Interviewer: The target is an AB hydrolase-1 domain-containing protein: MFALIHGSGDGGWAWHLVRRALRERGHEALAPDLPTDRDGATWDDCVDVFAAAAAGAEDLVVVGHSSGGFLVPLVAERLDASLQVFLTAMVPRPGESGIEWFADVGWERAVAELAAADGGLTGNPDPLIAFYHDVPPALAGEALARQRPTGGGLGEAAWPSHALPGIAARYVVATRDRFIPPAVQRRVASERLGITGPDEIDAGHCAALSRPEELADLLAGYVDRAEPGAGPGGSRATRAPAVPRRTPG

The starting nanobody is: QVQLVESGGGLVQPGGSLRLSCAASGFTFDSDEISLLGWFRQAPGQGLEAVAAIIRSSGSTYYADSVKGRFTISRDNSKNTLYLQMNSLRAEDTAVYYCAAKFWNVRNIFDRKSYWGQGTLVTVSS

The predicted pose of the binder on its target:
């Protein structure tokens, strides 16, 4: 079973092509709309939605896209998932907000460097250029029409856990991402997850819309084709750090 | 203060036409902060559906499959007004129609805002 976590501004619809492709490969997937558009909603409110939708699921694989990466460790720990997958995603630290994440990873500098080299495509404020450049135009238009607001306070909300869970993790780098530069993705995967050989997809930021079949193959492969010696953590590098959560008193 | 006010709804027979208007105030349609201007609808007992949209930066249009060839979205920036021309109306087009402006900057994904009108009812009935 896959739990598919959309990024800020998206909804479960962002996964509809991947859900279909996974079902064709014998895998069920949940992609609920999260309350990321509600003023005062928290990361924990979003986790509660998945806890309700996936109650009793075994061998759960949690996949987070973009800002949905903040939810991956929380959902994975709450539901005792077997695998975390970060797709072009933000990987959190204890107490870090979504807004602080960009400063902490040097996002502004990385974007400025690539933008100077590509004539302003990286970090372009137009979502058709930065997010959807490799998505078919009609599908990109629908994705934009479906975008939701971000609830007040979510971007400032501190990541509510004291540690990343000791659950196996994979990172998928989108090699043509114009929003989160691939170099930032690789650095985050290495420094925060210990993954030095992440998987790659030849896509922009919204690979679930531009390369749904290839993404479904990759995700299904994590479950169907794992060899005994392949290792569960990252693309054969390491597992996520196993730092236990403190239990309140 | 951002405001959107729809008008032009009403009762019409199948095969008829209506033109919806959405007057905007508190912003201009050519603002760099706008990613999309659009028409959305909600039929009784159903969720919100995107009907048609204009992407601000490119001027490209989007239409739901259910309305392609029958509906046309347009704008008049000098009047700060968005339009939806609805032709060949069908009973399934009956809904409350909302105008929306989506303020979205890719460089600040935690500051996405949407502003909506109050809605105008379109009833297609014989």
């Amino acid at each position: 079973m896959f739990a598919l976590i959309h990024g800020s501004g998206d909804g479960g619809w962002a996964w509809h092509l991947v859900r279909r492709a996974l079902r064709e490969r014998g895998h069920e997937a949940l992609a609920p709309d999260l309350p990321t558009d509600r003023d005062g909603a928290t990361w924990d409110d979003c986790v509660d939605v998945f806890a309700a939708a996936a109650a009793g699921a075994e061998d759960l694989v949690v996949v987070g896209h973009s800002s949905g990466g903040f939810l991956v460790p929380l959902v994975a720990e709450r539901l005792d998932a077997s695998l975390q997958v970060f797709l072009t995603a933000m990987v959190p630290r204890p107490g870090e907000s979504g807004i602080e994440w960009f400063a902490d990873v040097g996002w502004e500098r990385a974007v400025a460097e690539l933008a100077a080299a590509d004539g302003g495509l990286t970090g372009n404020p137009d979502p058709l250029i930065a997010f959807y450049h490799d998505v078919p135009p009609a599908l990109a238009g629908e994705a934009l029409a479906r975008q939701r607001p971000t609830g007040g306070g979510l971007g400032e909300a501190a990541w509510p856990s004291h540690a990343l869970p000791g659950i196996a993790a994979r990172y998928v780098v989108a090699t043509r991402d114009r929003f989160i530069p691939p170099a930032v993705q690789r650095r985050v995967a290495s420094e925060r997850l210990g993954i030095t050989g992440p998987d790659e997809i030849d896509a922009g930021h919204c690979a679930a819309l531009s390369r749904p079949e290839e993404l479904a193959d990759l995700l299904a492969g994590y479950v169907d084709r794992a060899e005994p010696g392949a290792g569960p953590g990252g693309s054969r590098a390491t597992r996520a750090p196993a730092v236990p959560r403190r239990t309140p008193g | 203060q951002v405001q959107l006010v729809e008008s032009g709804g009403g009762l019409v027979q199948p095969g008829g036409s209506l033109r919806l208007s959405c007057a905007a105030s508190g912003f201009t349609f050519d603002s760099d902060e706008i990613s999309l201007l659009g028409w959305f609808r909600q039929a009784p007992g159903q969720g919100l559906e995107a009907v048609a949209a204009i992407i601000r930066s490119s001027g490209s249009t989007y239409y739901a499959d259910s309305v392609k060839g029958r509906f046309t979205i347009s704008r008049d920036n000098s009047k700060n007004t968005l339009y939806l021309q609805m032709n060949s109306l069908r009973a399934e087009d009956t809904a409350v129609y909302y105008c929306a402006a989506k303020f979205w900057n890719v460089r600040n994904i935690f500051d996405r805002k949407s502003y909506w009108g109050q809605g105008t009812l379109v009833t297609v009935s014989s």

Designer: Every structure and binding outcome here comes from computation rather than experiment.

Interviewer: Numbering each chain sequentially, what does W104F in the binder's CDR3 do?

Designer: It is predicted to improve binding and becomes the running best. Tryptophan lies against target P127, F131, Y132, L144 and Q147; phenylalanine keeps only P127 and F131. However, binder V106 gains a backbone hydrogen bond with target P125, and binder R112 a bond to target S8. The smaller ring may let the loop settle better.

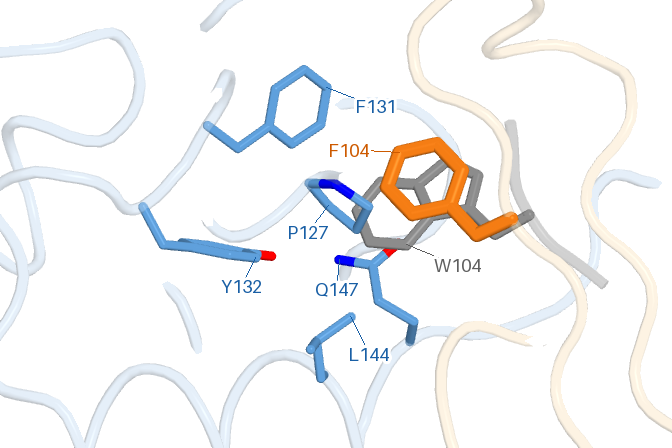
W104F, with the old side chain gray, the new one orange, and target P127, F131, Y132, L144 and Q147 blue. The close-ups each come from a single predicted structure, whose polar contacts are dashed; only those that persist from model to model count as bonds in the text.

Interviewer: What about F110Y, also in CDR3?

Designer: Predicted binding is about the same, so F110 stays. Tyrosine keeps target G98, T150 and G155 and adds I99, but leaves S8, S67 and M90. Binder V106 and R107 also lose hydrogen bonds. The added hydroxyl seems tolerated without offering a net benefit.

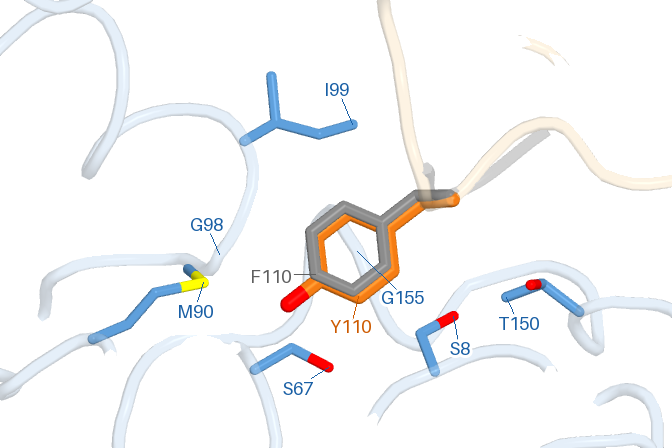
F110Y among target S8, S67, M90, G98 and I99.

Interviewer: And S57D in CDR2 with K102Q in CDR3?

Designer: Together they are predicted to impair binding greatly. Serine's hydrogen bond to target D126 disappears, and aspartate finds no stable partner, perhaps because like charges repel. Lysine bonds to the backbone of target A145 and Q147, whereas glutamine only grazes L144 and Q147. Either change could be responsible, and neither is kept.

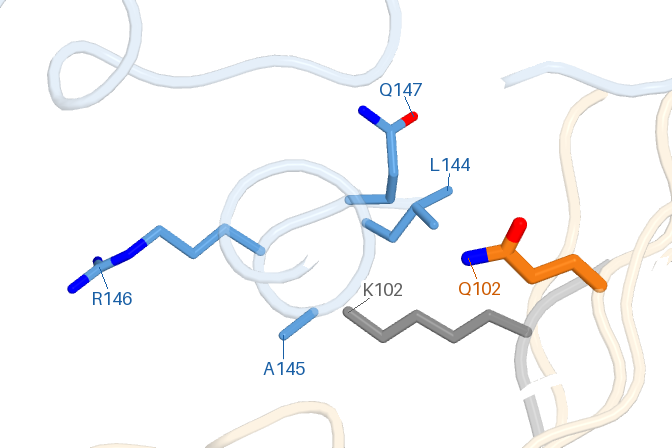
K102Q beside target L144, A145, R146 and Q147.

Interviewer: How does L36F in CDR1 fare with S57L?

Designer: This variant is predicted to impair binding severely and is dropped. In the running best, L36 rests against target L144 and A145, and S57 bonds to target D126. The variant cannot be placed reliably on the target, so crowding by the larger side chains is only a guess.

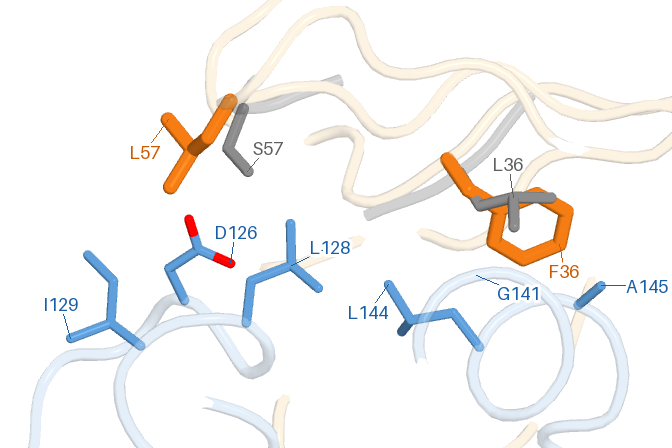
S57L and L36F, laid onto the earlier design's pose, with target D126, L128, L144 and A145.

Interviewer: What happens with Y62K in CDR2?

Designer: It leaves predicted binding essentially unchanged, and Y62 remains. Both side chains touch target G141 and E142, suggesting that an aromatic ring is optional here. A positive charge near that glutamate brings no evident advantage.

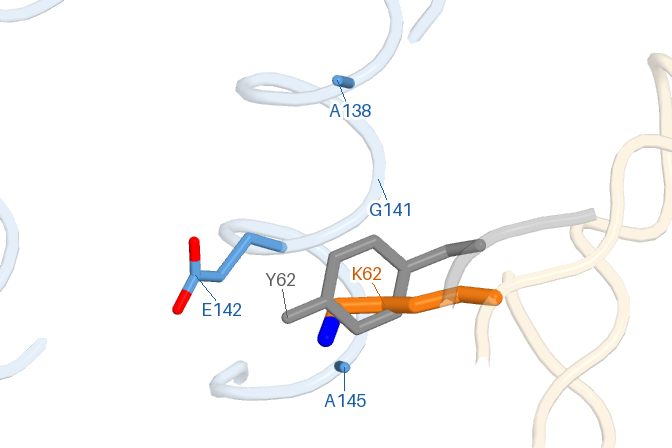
Y62K near target A138, G141, E142 and A145.

Interviewer: And V106N with R107Q in CDR3?

Designer: The pair is predicted to impair binding, so the running best stands. Valine touches target P125, P127, A130, F131 and F179; asparagine keeps P125 and F131 and bonds to the backbone of N124. Arginine lies against target W107, forms a salt bridge with E108 and bonds to the G123 backbone, while glutamine hardly reaches that patch. Both lost packing and lost polar contacts could matter.

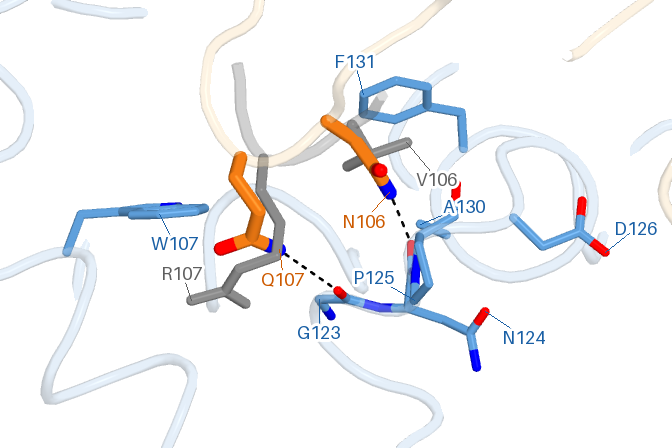
V106N and R107Q with target W107, G123, N124, P125 and F131.

Interviewer: What does F110N do?

Designer: On its own, it is predicted to impair binding greatly and is rejected. Phenylalanine sits among target S8, S67, M90, G98, T150 and G155, of which asparagine reaches only G155. A small polar side chain probably leaves this pocket underfilled.

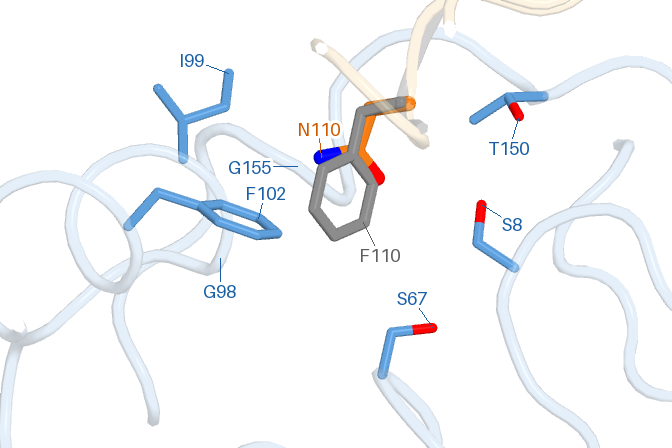
F110N among target S8, S67, G98, T150 and G155.

Interviewer: How about I55V in CDR2 with S114D in CDR3?

Designer: These changes are predicted to improve binding, and both enter the running best. Valine preserves isoleucine's contacts with target L128 and L144. Aspartate rests against target P149, which serine only brushes. Yet binder V106 and R107 lose hydrogen bonds to the target backbone, so the contacts do not clearly explain the gain or assign it to either change.

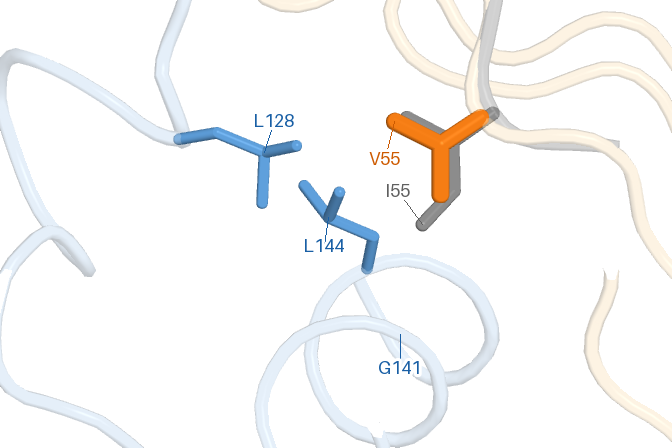
I55V beside target L128, G141 and L144.

Interviewer: And I109P in CDR3?

Designer: Proline is predicted to impair binding, so I109 stays. Both residues contact target F102 and F179, but isoleucine's backbone hydrogen bonds to target S8 and T150 vanish. Proline lacks an amide hydrogen and restricts backbone shape, which plausibly explains the loss.

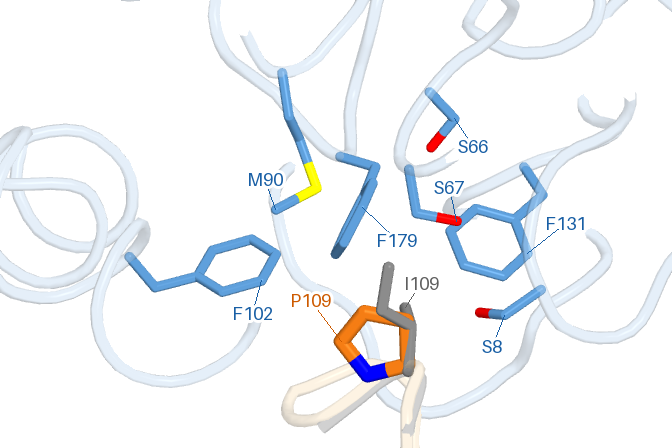
I109P with target S8, F102, F131 and F179.

Interviewer: What comes of S58N in CDR2 with F110W?

Designer: The variant is predicted to improve binding and becomes the running best. Binder residue 58 only skims target L128 either way. Tryptophan gives up target T150 but adds I99, L154 and a hydrogen bond to the G98 backbone. Fuller occupation of the pocket is a plausible cause, although the two changes are not separated.

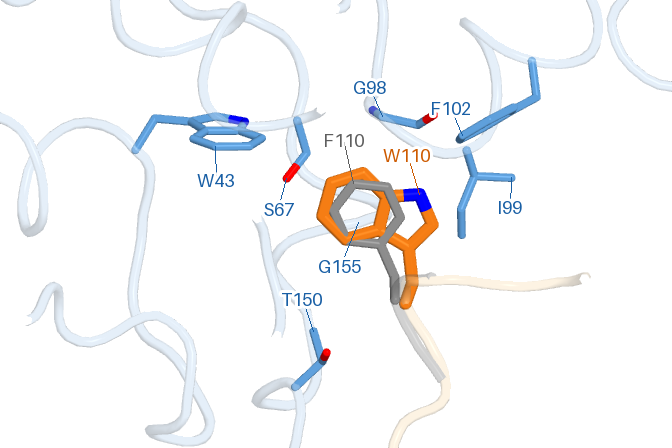
F110W among target W43, S67, G98, I99 and T150.

Interviewer: What if F104Y is combined with W110F?

Designer: That is predicted to impair binding, and neither change is retained. Tyrosine touches the same target residues as F104. Phenylalanine at 110 regains target T150 but loses I99, L154 and the G98 hydrogen bond. This fits a preference for tryptophan, though a cost from the tyrosine hydroxyl remains possible.

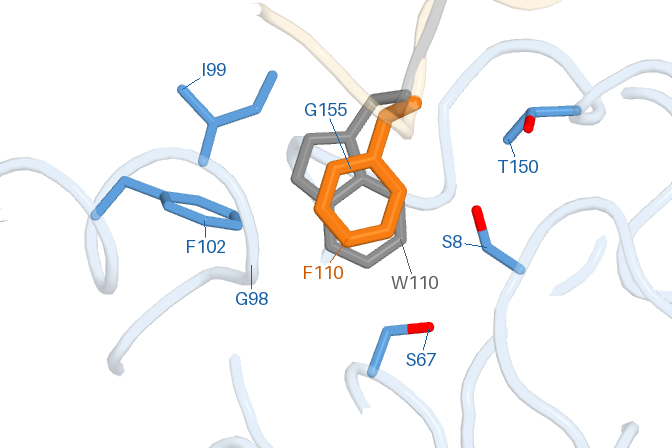
W110F among target S8, S67, G98, I99 and T150.

Interviewer: And S57K with F104V?

Designer: They are predicted to impair binding sharply, leaving the running best in place. Lysine touches target D126 but lacks serine's hydrogen bond, despite its complementary charge. Valine keeps target P127, F131 and Q147 but loses L144. Lysine may be too long, valine too short, or both.

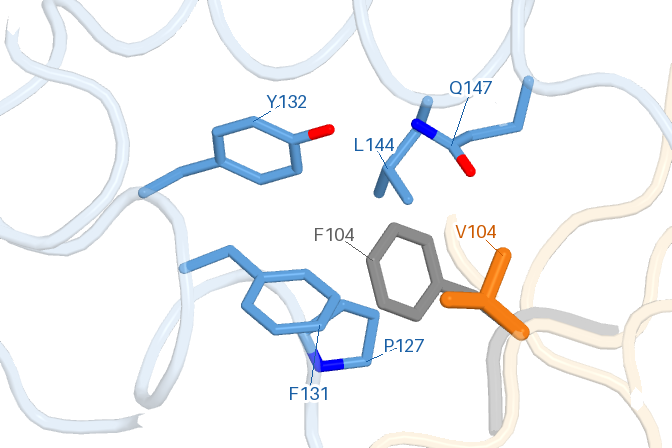
F104V beside target P127, F131, L144 and Q147.

Interviewer: How does N58D with V106I fare?

Designer: This pair is predicted to impair binding greatly and is set aside. Aspartate, like asparagine, scarcely meets target L128. Isoleucine trades target P127, A130 and F131 for G123 and F179. Binder F104 also loses target L144 and Q147, and binder I109 its bond to target T150. The extra bulk may displace CDR3, though the new negative charge could contribute.

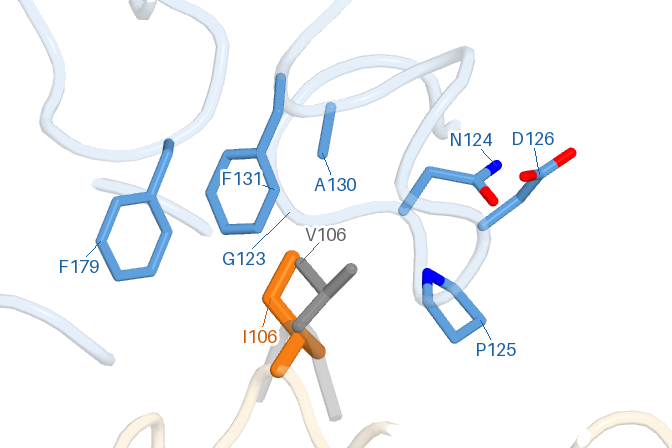
V106I with target G123, P125, A130, F131 and F179.

Interviewer: What about V106Y with I109N?

Designer: The combination is predicted to impair binding severely and is discarded. Of valine's partners, tyrosine keeps only target P125. Asparagine still touches target F102 and F179 and bonds to S8, but I109's backbone hydrogen bonds are gone. Binder F104 loses most of its partners too, suggesting a wider disturbance of the loop.

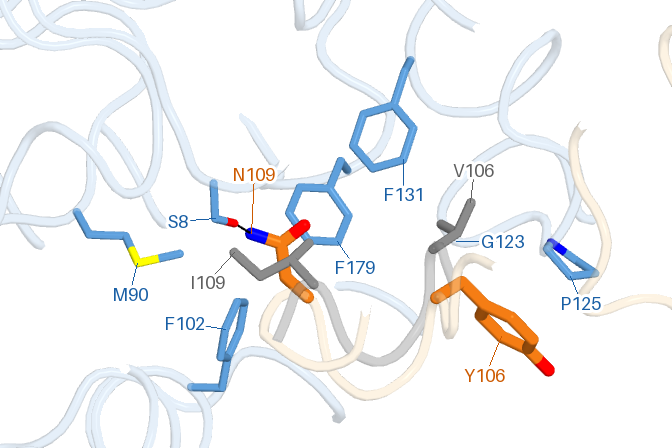
V106Y and I109N with target S8, F102, P125, F131 and F179.

Interviewer: Which design ranks best overall?

Designer: The one carrying I55V, S58N, W104F, F110W and S114D. Together these are predicted to improve binding greatly over the start, with a confidently modelled interface.

Its sequence is: QVQLVESGGGLVQPGGSLRLSCAASGFTFDSDEISLLGWFRQAPGQGLEAVAAIVRSNGSTYYADSVKGRFTISRDNSKNTLYLQMNSLRAEDTAVYYCAAKFFNVRNIWDRKDYWGQGTLVTVSS

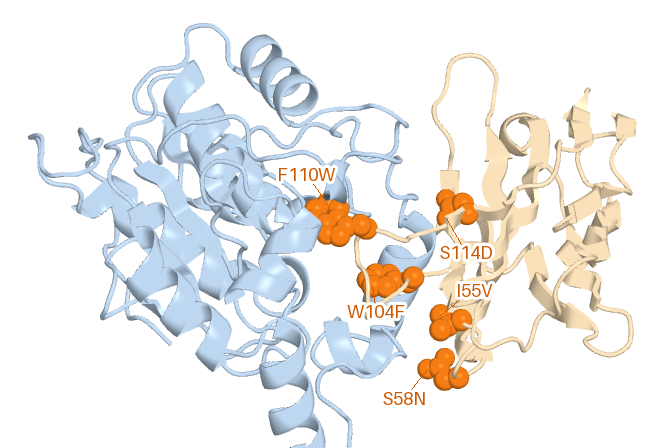
The final complex, with the target pale blue, the binder pale orange, and side chains that differ from the start as orange spheres.

Interviewer: What does this target want from a binder?

Designer: The predictions favor an interface carried mainly by CDR3. Binder position 110 suits a large aromatic, probably best tryptophan, in the pocket lined by target W43, M90 and G98. Phenylalanine at 104 and compact valine at 106 cover target P127 and F131. Position 109 suits a hydrophobic residue whose backbone can bond to target S8 and T150.

Around these, the binder's long, basic K102, R107 and R112 bond to the target backbone, and D114 meets target P149. Modest aliphatic side chains at binder 36 and 55 cover target L144, while small, polar S57 bonds to target D126. Binder position 62 accepts tyrosine or lysine.

The clearest things to avoid are asparagine at 110 and proline at 109. With less certainty, because the changes come in pairs, the predictions also disfavor charged or bulky residues at 57, larger or polar ones at 106, and glutamine in place of binder K102 or R107.